Target, a bacterial polymerase nucleotidyl transferase domain-containing protein (possibly a single domain of it): MRRTDILNVLRQHLPMLRERFGVRELAVFGSTARDEASDRSDIDVLVTFETGAHVGFFKLAELKDFLEGALGMPVDLLTPASLHPRIRDRVLKEAVRAG

Starting binder, a 124-residue nanobody numbered sequentially along its chain: QVQLVESGGGSVQAGGSLRLSCAASGSIDSIYTMAWFRQAPGKGREGVAVIGSSTSINDAVKGRFTISQDNAKNTLYLQMNSLKPEDTAMYYCAAAKYRLIGGLGYSPELYDYWGQGTQVTVSS

This is the structural model for those sequences.
């Protein structure tokens, strides 16, 4: 999938993701954000949740499964808190928002 | 502070099966990778299976062991089938504060929380 196709799928689902999962923003990063992904690449997705939400390993699993179903591709789902400090600023800077 | 408690270990004959459980409690929404490690006597800790964004299984147990999770119970599982004497070890559950990618999930020094372990003994 091209970056624009991935972003369009994410945008299409965003209202439901906000209502069901408390998602505030979705973005892509890594090779997907640079439009350099191969067919073998995971889609790197950065998610932020509504203020006060605490979402980690167990709660992310349902959202990950939903996104993989919607995109038809493996998804690496991360939050800003899950990013190692050494790479966090770079990932946040390169991320391309779906909305 | 995260607490991990393993259970399900025991003695079994070769060819048998066991299911290990790891119940997580405390600040569990602050962890992003979970894994099973094992340690045989006189050896270092060896990564067995990792769940992060994707699932990874050590080649030594691929096709025999399956890692899974029950998110409602905050529990990680290791289903161990076709057990062999060389699988005898103390099995540990581990969790990390960050998402560990690729082979990094098998590096025990990158994990922040550890359970007490549960013994698995496989007799011939």
């Amino acid at each position: 999938m091209r970056r624009t196709d991935i972003l369009n799928v994410l945008r299409q689902h965003l209202p439901m993701l906000r209502e069901r999962f408390g998602v505030r923003e979705l973005a892509v990063f890594g090779s997907t954000a640079r439009d350099e992904a191969s067919d073998r690449s995971d889609i790197d997705v950065l998610v932020t949740f509504e203020t006060g939400a605490h979402v980690g390993f167990f709660k992310l699993a349902e959202l990950k499964d939903f996104l993989e179903g919607a995109l038809g591709m493996p998804v690496d789902l991360l939050t800003p808190a899950s990013l190692h400090p050494r790479i966090r600023d770079r990932v946040l800077k390169e991320a391309v928002r779906a909305g | 502070q995260v607490q991990l408690v393993e259970s399900g270990g025991g003695s079994v004959q070769a060819g048998g099966s066991l299911r290990l459980s790891c119940a997580a409690s405390g600040s569990i929404d602050s962890i992003y990778t979970m894994a099973w490690f094992r340690q045989a006597p006189g050896k270092g800790r060896e990564g067995v299976a990792v769940i992060g964004s994707s699932t990874s299984i050590n080649d030594a147990v691929k096709g025999r062991f399956t890692i899974s999770q029950d998110n409602a119970k905050n529990t990680l599982y290791l289903q161990m089938n076709s057990l062999k004497p060389e699988d005898t070890a103390m099995y540990y559950c581990a969790a990390a504060k960050y998402r560990l990618i690729g082979g990094l999930g098998y590096s025990p020094e990158l994990y922040d929380y550890w359970g007490q372990g549960t013994q698995v003994t496989v007799s011939s």

The site combined the target's helical residues F57, F58, K59, L60 and K64, a strand from V75 to L78, and the helix and loop residues A81 to R88. The binder's CDR1 and nearby framework gathered around target F57 and F58, CDR2 met D76, and CDR3 reached L78 and S82 to P85. All structures and outcomes here were computed, and none was checked by experiment.

In round 1, Y32I gave a large predicted loss. Binder Y32, in CDR1, had rested against target G56, L60, A81 and S82 and hydrogen-bonded to the backbone of V55. No reliable complex was modelled with isoleucine, whose short, branched side chain probably could not replace the flat ring.

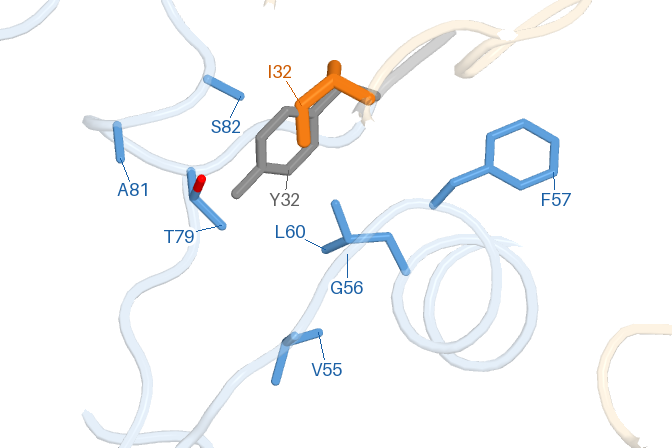
Y32I near target V55, G56, L60 and S82, with the old side chain gray, the new one orange and target residues blue. The close-ups each come from a single predicted structure, whose polar contacts are dashed; the text goes by what most predictions agree on, which may be fewer bonds.

Y32E, in round 2, also scored far below the starting design. Its placement was uncertain, plausibly because a carboxylate is costly to bury beside target L60.

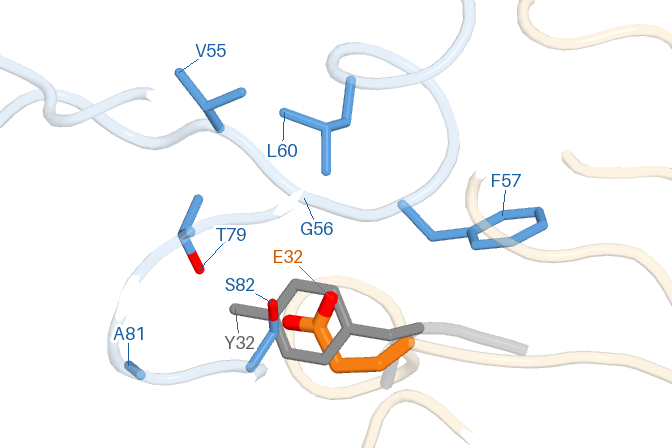
Y32E beside target V55, G56, L60 and S82.

In round 3, D29I+S53R was predicted to impair binding severely. Binder D29 (CDR1) had formed a salt bridge with target K59, and binder S53 (CDR2) a hydrogen bond with target D76. Losing the charge or crowding D76 with a bulky arginine could have been responsible, but no dependable pose emerged to distinguish them.

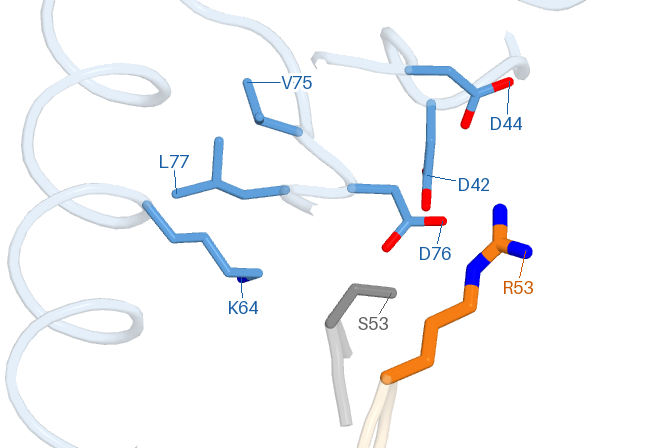
S53R near target K64, V75, D76 and L77.

Round 4 tested Y32F+S53A, which gave a predicted gain and became the running best. Binder F32 kept the ring against target G56, L60 and S82 while giving up the bond to V55 and the contact with A81. Binder A53 lost the hydrogen bond to target D76 but lay against D76 and L78. Binder R99 also lost its salt bridge to D76 and gained contact with target L60. The pattern suggested that nonpolar fit mattered more here than those polar bonds, although neither edit could be credited alone.

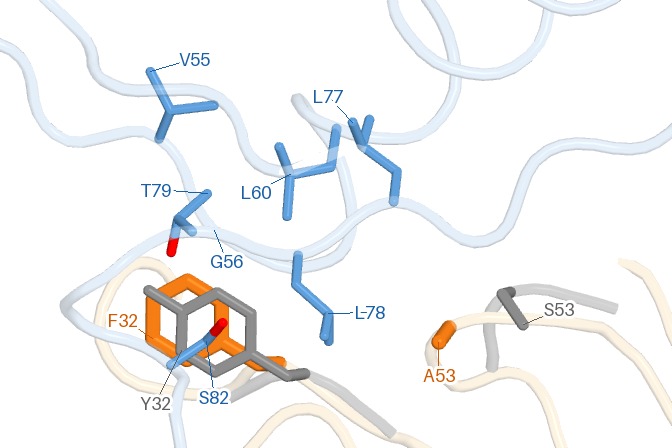
Y32F+S53A with target G56, L60, L78 and S82.

T33E+Y98Q, in round 5, brought a large predicted loss. Binder T33 (CDR1) had only grazed target F57, whereas binder Y98 (CDR3) had covered target S82, L83, H84 and P85. The variant could not be placed reliably, perhaps because of the missing ring, the new charge near F57, or both.

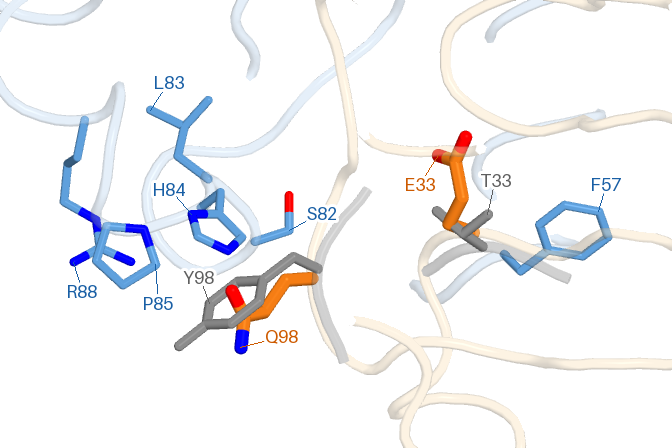
T33E+Y98Q near target F57 and S82 to P85.

In round 6, D29N scored below the running best. Asparagine still touched target H54 but lost the salt bridge to K59, and binder I28 and L76 lost their contacts with target F58 and F57, respectively. Because the two side chains are similar in size, the negative charge was probably what mattered.

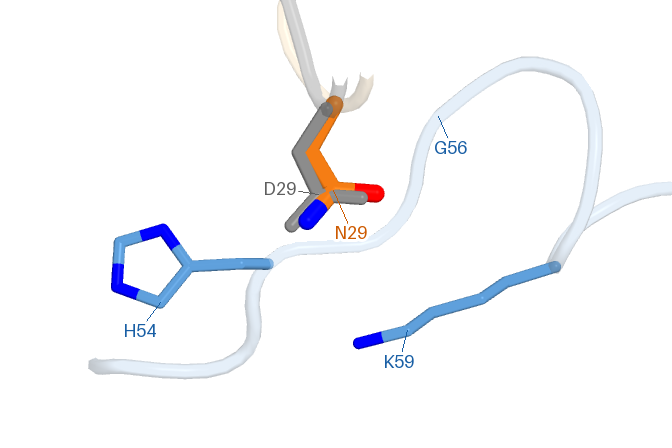
D29N beside target H54, G56 and K59.

Y98N+R99M, both in CDR3, was predicted to impair binding in round 7. Binder N98 only brushed target S82, leaving L83 to P85 uncovered. Binder R99 had lain against target L60 and L78 and hydrogen-bonded to the backbones of L77 and S82. Methionine still touched L78 and S82 but made neither bond, so either edit could have contributed.

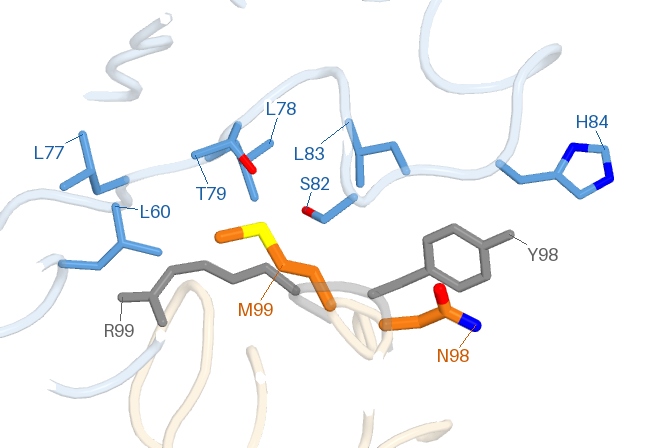
Y98N+R99M with target L60, L77, L78 and S82 to H84.

Round 8 introduced R99Y, a large predicted loss. No trustworthy pose was found, and a rigid ring seemed unlikely to follow arginine's path past target L78 to the L77 backbone.

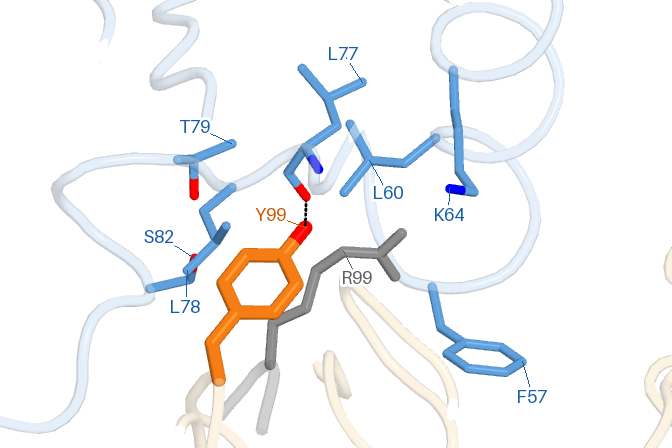
R99Y near target L60, L77, L78 and S82.

F32I scored far below the running best in round 9. As in round 1, isoleucine left the complex uncertain, suggesting that hydrophobicity alone was insufficient against target G56, L60 and S82.

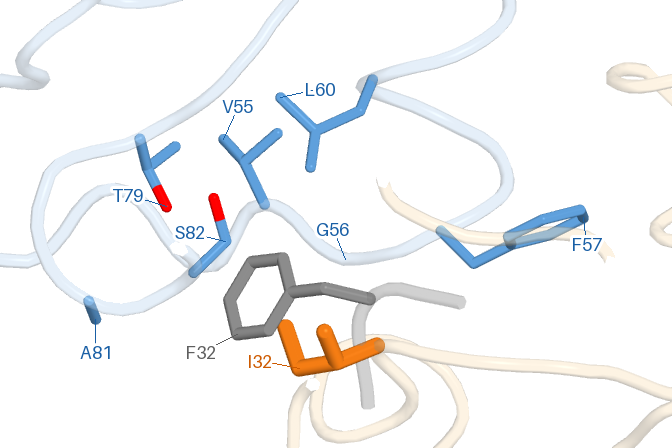
F32I beside target G56, L60 and S82.

In round 10, A53S+Y98P produced a large predicted loss. The binder had no convincing placement. Serine at its position 53 had been compatible with the starting complex, so suspicion fell on proline, which removed the aromatic cover over target S82 to P85 and constrained the backbone. The edits were not separated, however.

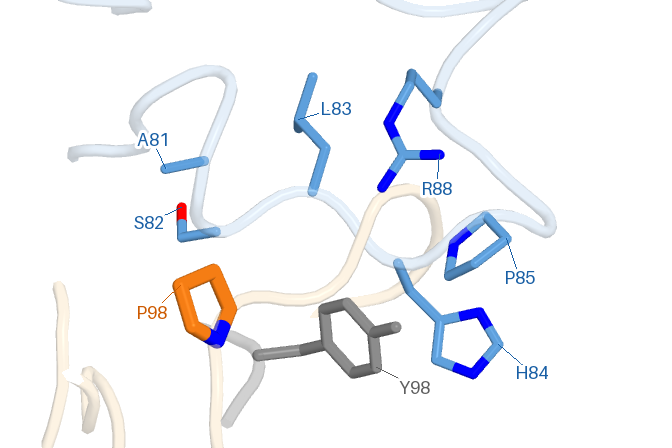
Y98P near target S82 to P85, with the variant laid onto the earlier design's pose.

F32D, in round 11, was predicted to impair binding sharply. No reliable pose remained. Aspartate is short and charged, and it probably could neither fill the space beside target L60 nor tolerate burial there.

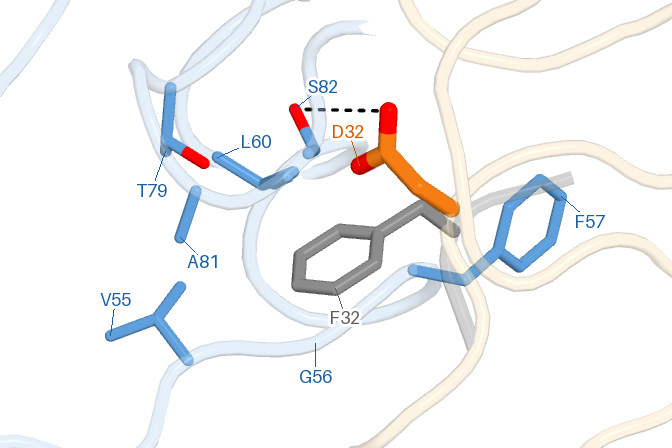
F32D among target G56, L60 and S82.

In round 12, S107P scored above the running best and was carried forward. Neither serine nor proline at this CDR3 position touched the target consistently, so the contacts did not explain the gain. Proline may have steadied the loop by restricting its backbone.

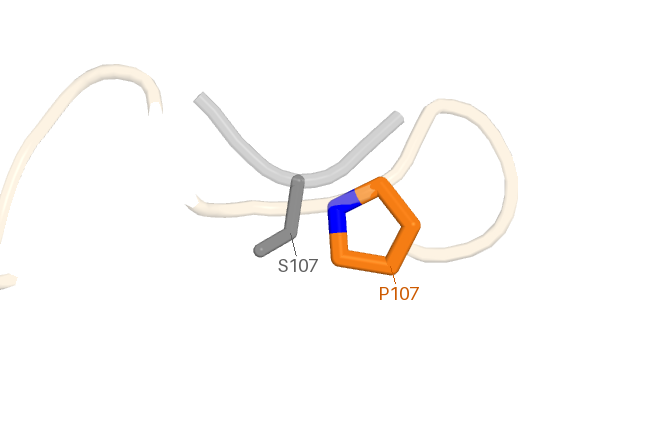
S107P, with no target residue close enough to be drawn.

L104P gave a predicted gain in round 13, and this variant became the running best. This CDR3 position also had no steady target contact before or after. Loop stiffening was again a possible, unproven explanation.

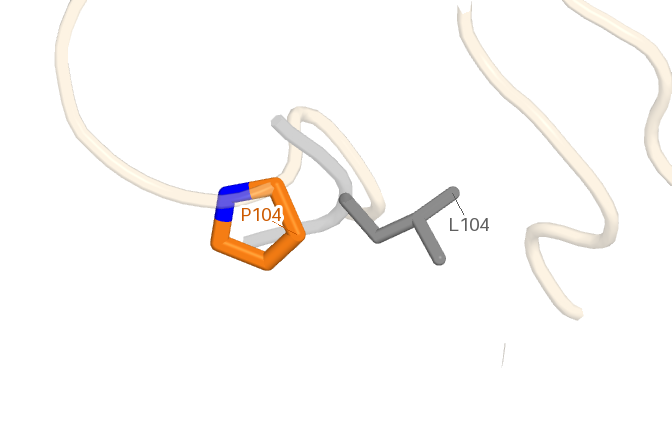
L104P, which lies too far from the target for any of its residues to be drawn.

In round 14, R99F scored far below the running best. Phenylalanine touched target L60 and S82 but lost the L78 contact and the hydrogen bonds to the L77 and S82 backbones. Binder A53 also lost its backbone bond to target K64, and binder L76 its contact with target F57. Nonpolar contact apparently could not replace arginine's reach and bonding.

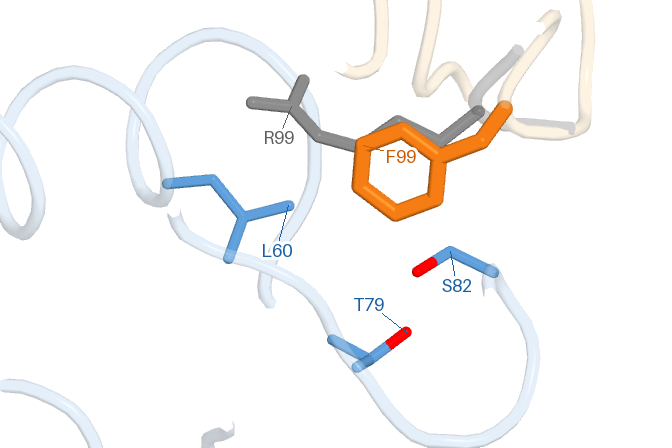
R99F near target L60, T79 and S82, with the old binder laid onto the new pose.

Y98G resulted in a large predicted loss in round 15. The complex became uncertain with this edit alone, which supported a role for the tyrosine ring over target S82 to P85, although glycine may also have loosened the loop.

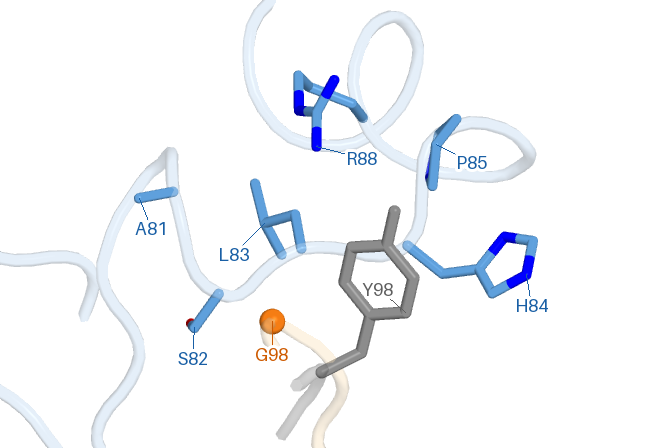
Y98G beside target S82 to P85, with the variant laid onto the earlier design's pose.

Round 16 tested F32R, which was predicted to impair binding severely. No dependable pose was obtained. A long, positive side chain appeared no better suited than the acidic ones to the space between target G56, L60 and S82.

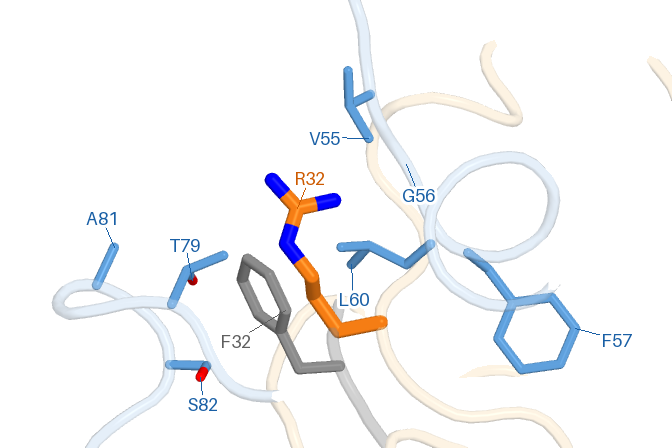
F32R near target G56, L60 and S82.

In round 17, R99K scored far below the running best. Lysine kept the bonds to the target L77 and S82 backbones and the L78 contact, and added a salt bridge to D76, while binder D29 gained a bond to the target G56 backbone. However, lysine missed target L60, and binder A53 lost its interactions with target K64 and D76. The contacts only partly explained so large a drop, but positive charge alone seemed insufficient without arginine's shape.

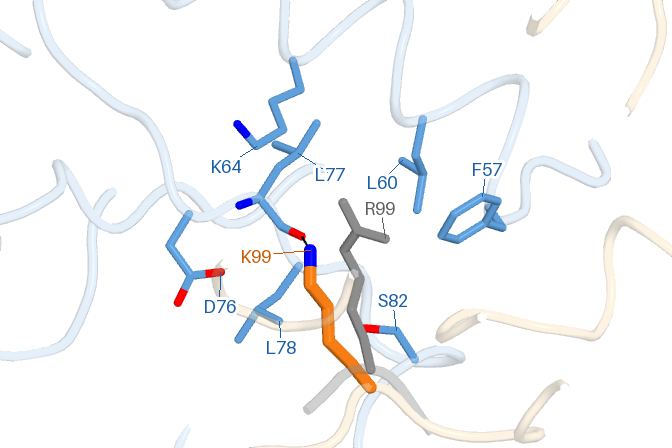
R99K with target L60, K64, D76, L77, L78 and S82.

M34F+S54G gave a large predicted loss in round 18. Binder F34 (CDR1) touched target F57 and F58 as methionine had, while binder G54 (CDR2) lost serine's marginal contacts with target D42 and D76. Binder I28 gained contact with target F58 and binder D29 a backbone bond to target G56, but binder A53 lost its bond to target K64. Crowding by the ring or a looser CDR2 could each have been the cause.

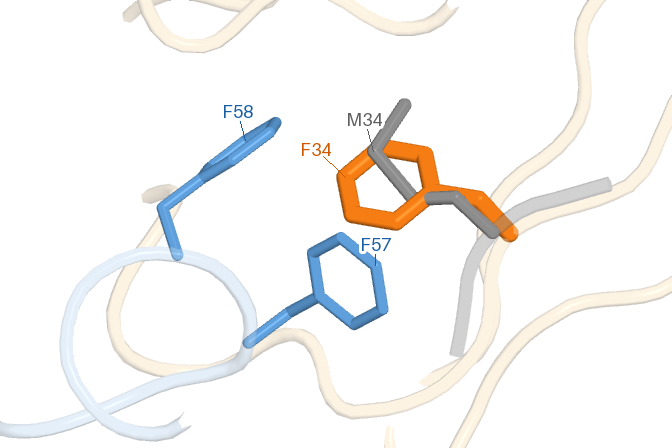
M34F against target F57 and F58.

I31N, in round 19, was predicted to impair binding greatly, and its pose was unreliable. Binder I31 (CDR1) had formed a backbone-to-backbone hydrogen bond with target F57. Asparagine could in principle make the same bond, so isoleucine may have served to hold the loop in shape.

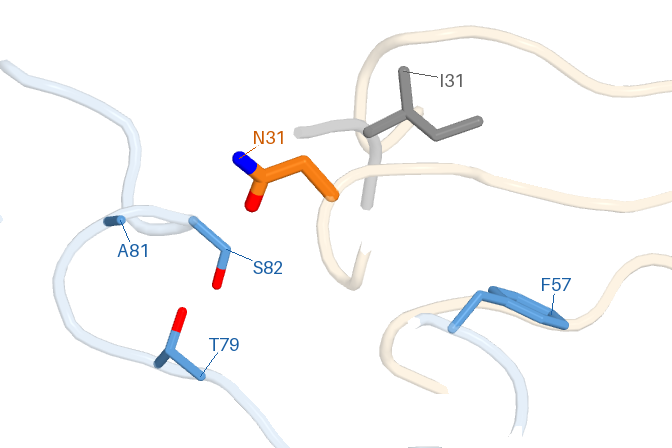
I31N near target F57, T79, A81 and S82.

The best design overall carried Y32F+S53A+L104P+S107P and scored far above the start, with a confidently modelled interface.

Final sequence: QVQLVESGGGSVQAGGSLRLSCAASGSIDSIFTMAWFRQAPGKGREGVAVIGASTSINDAVKGRFTISQDNAKNTLYLQMNSLKPEDTAMYYCAAAKYRLIGGPGYPPELYDYWGQGTQVTVSS

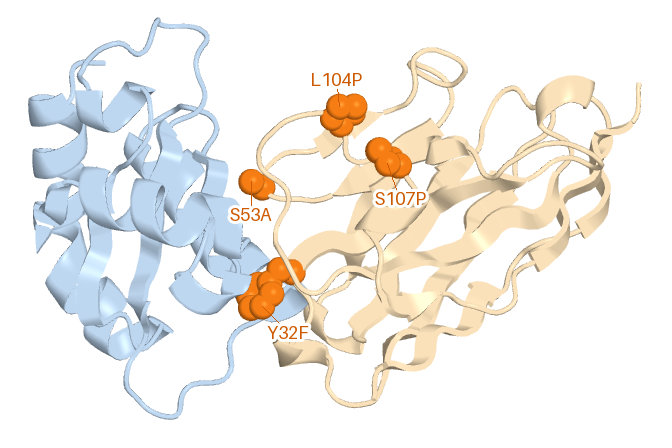
The whole final complex, with the target pale blue, the binder pale orange and side chains that differ from the start as orange spheres.

Overall, the predictions favored a binder that enclosed target F57 and F58 with M34, I51 and framework residues A24, Q69, N71, N74 and L76, while I31 bonded to the F57 backbone. They favored an aromatic ring at binder position 32 against target G56, L60 and S82, an aspartate at 29 opposite target K59, and a small residue at 53 beside target D76, with F32 and A53 the best pairing tried. In CDR3, they favored tyrosine at 98 over target S82 to P85, arginine at 99 along target L60, L77 and L78, and prolines at 104 and 107, away from the interface. They disfavored charged or branched side chains at binder position 32, asparagine at 29 or 31, loss of the ring at 98, and every replacement tried for R99, including lysine.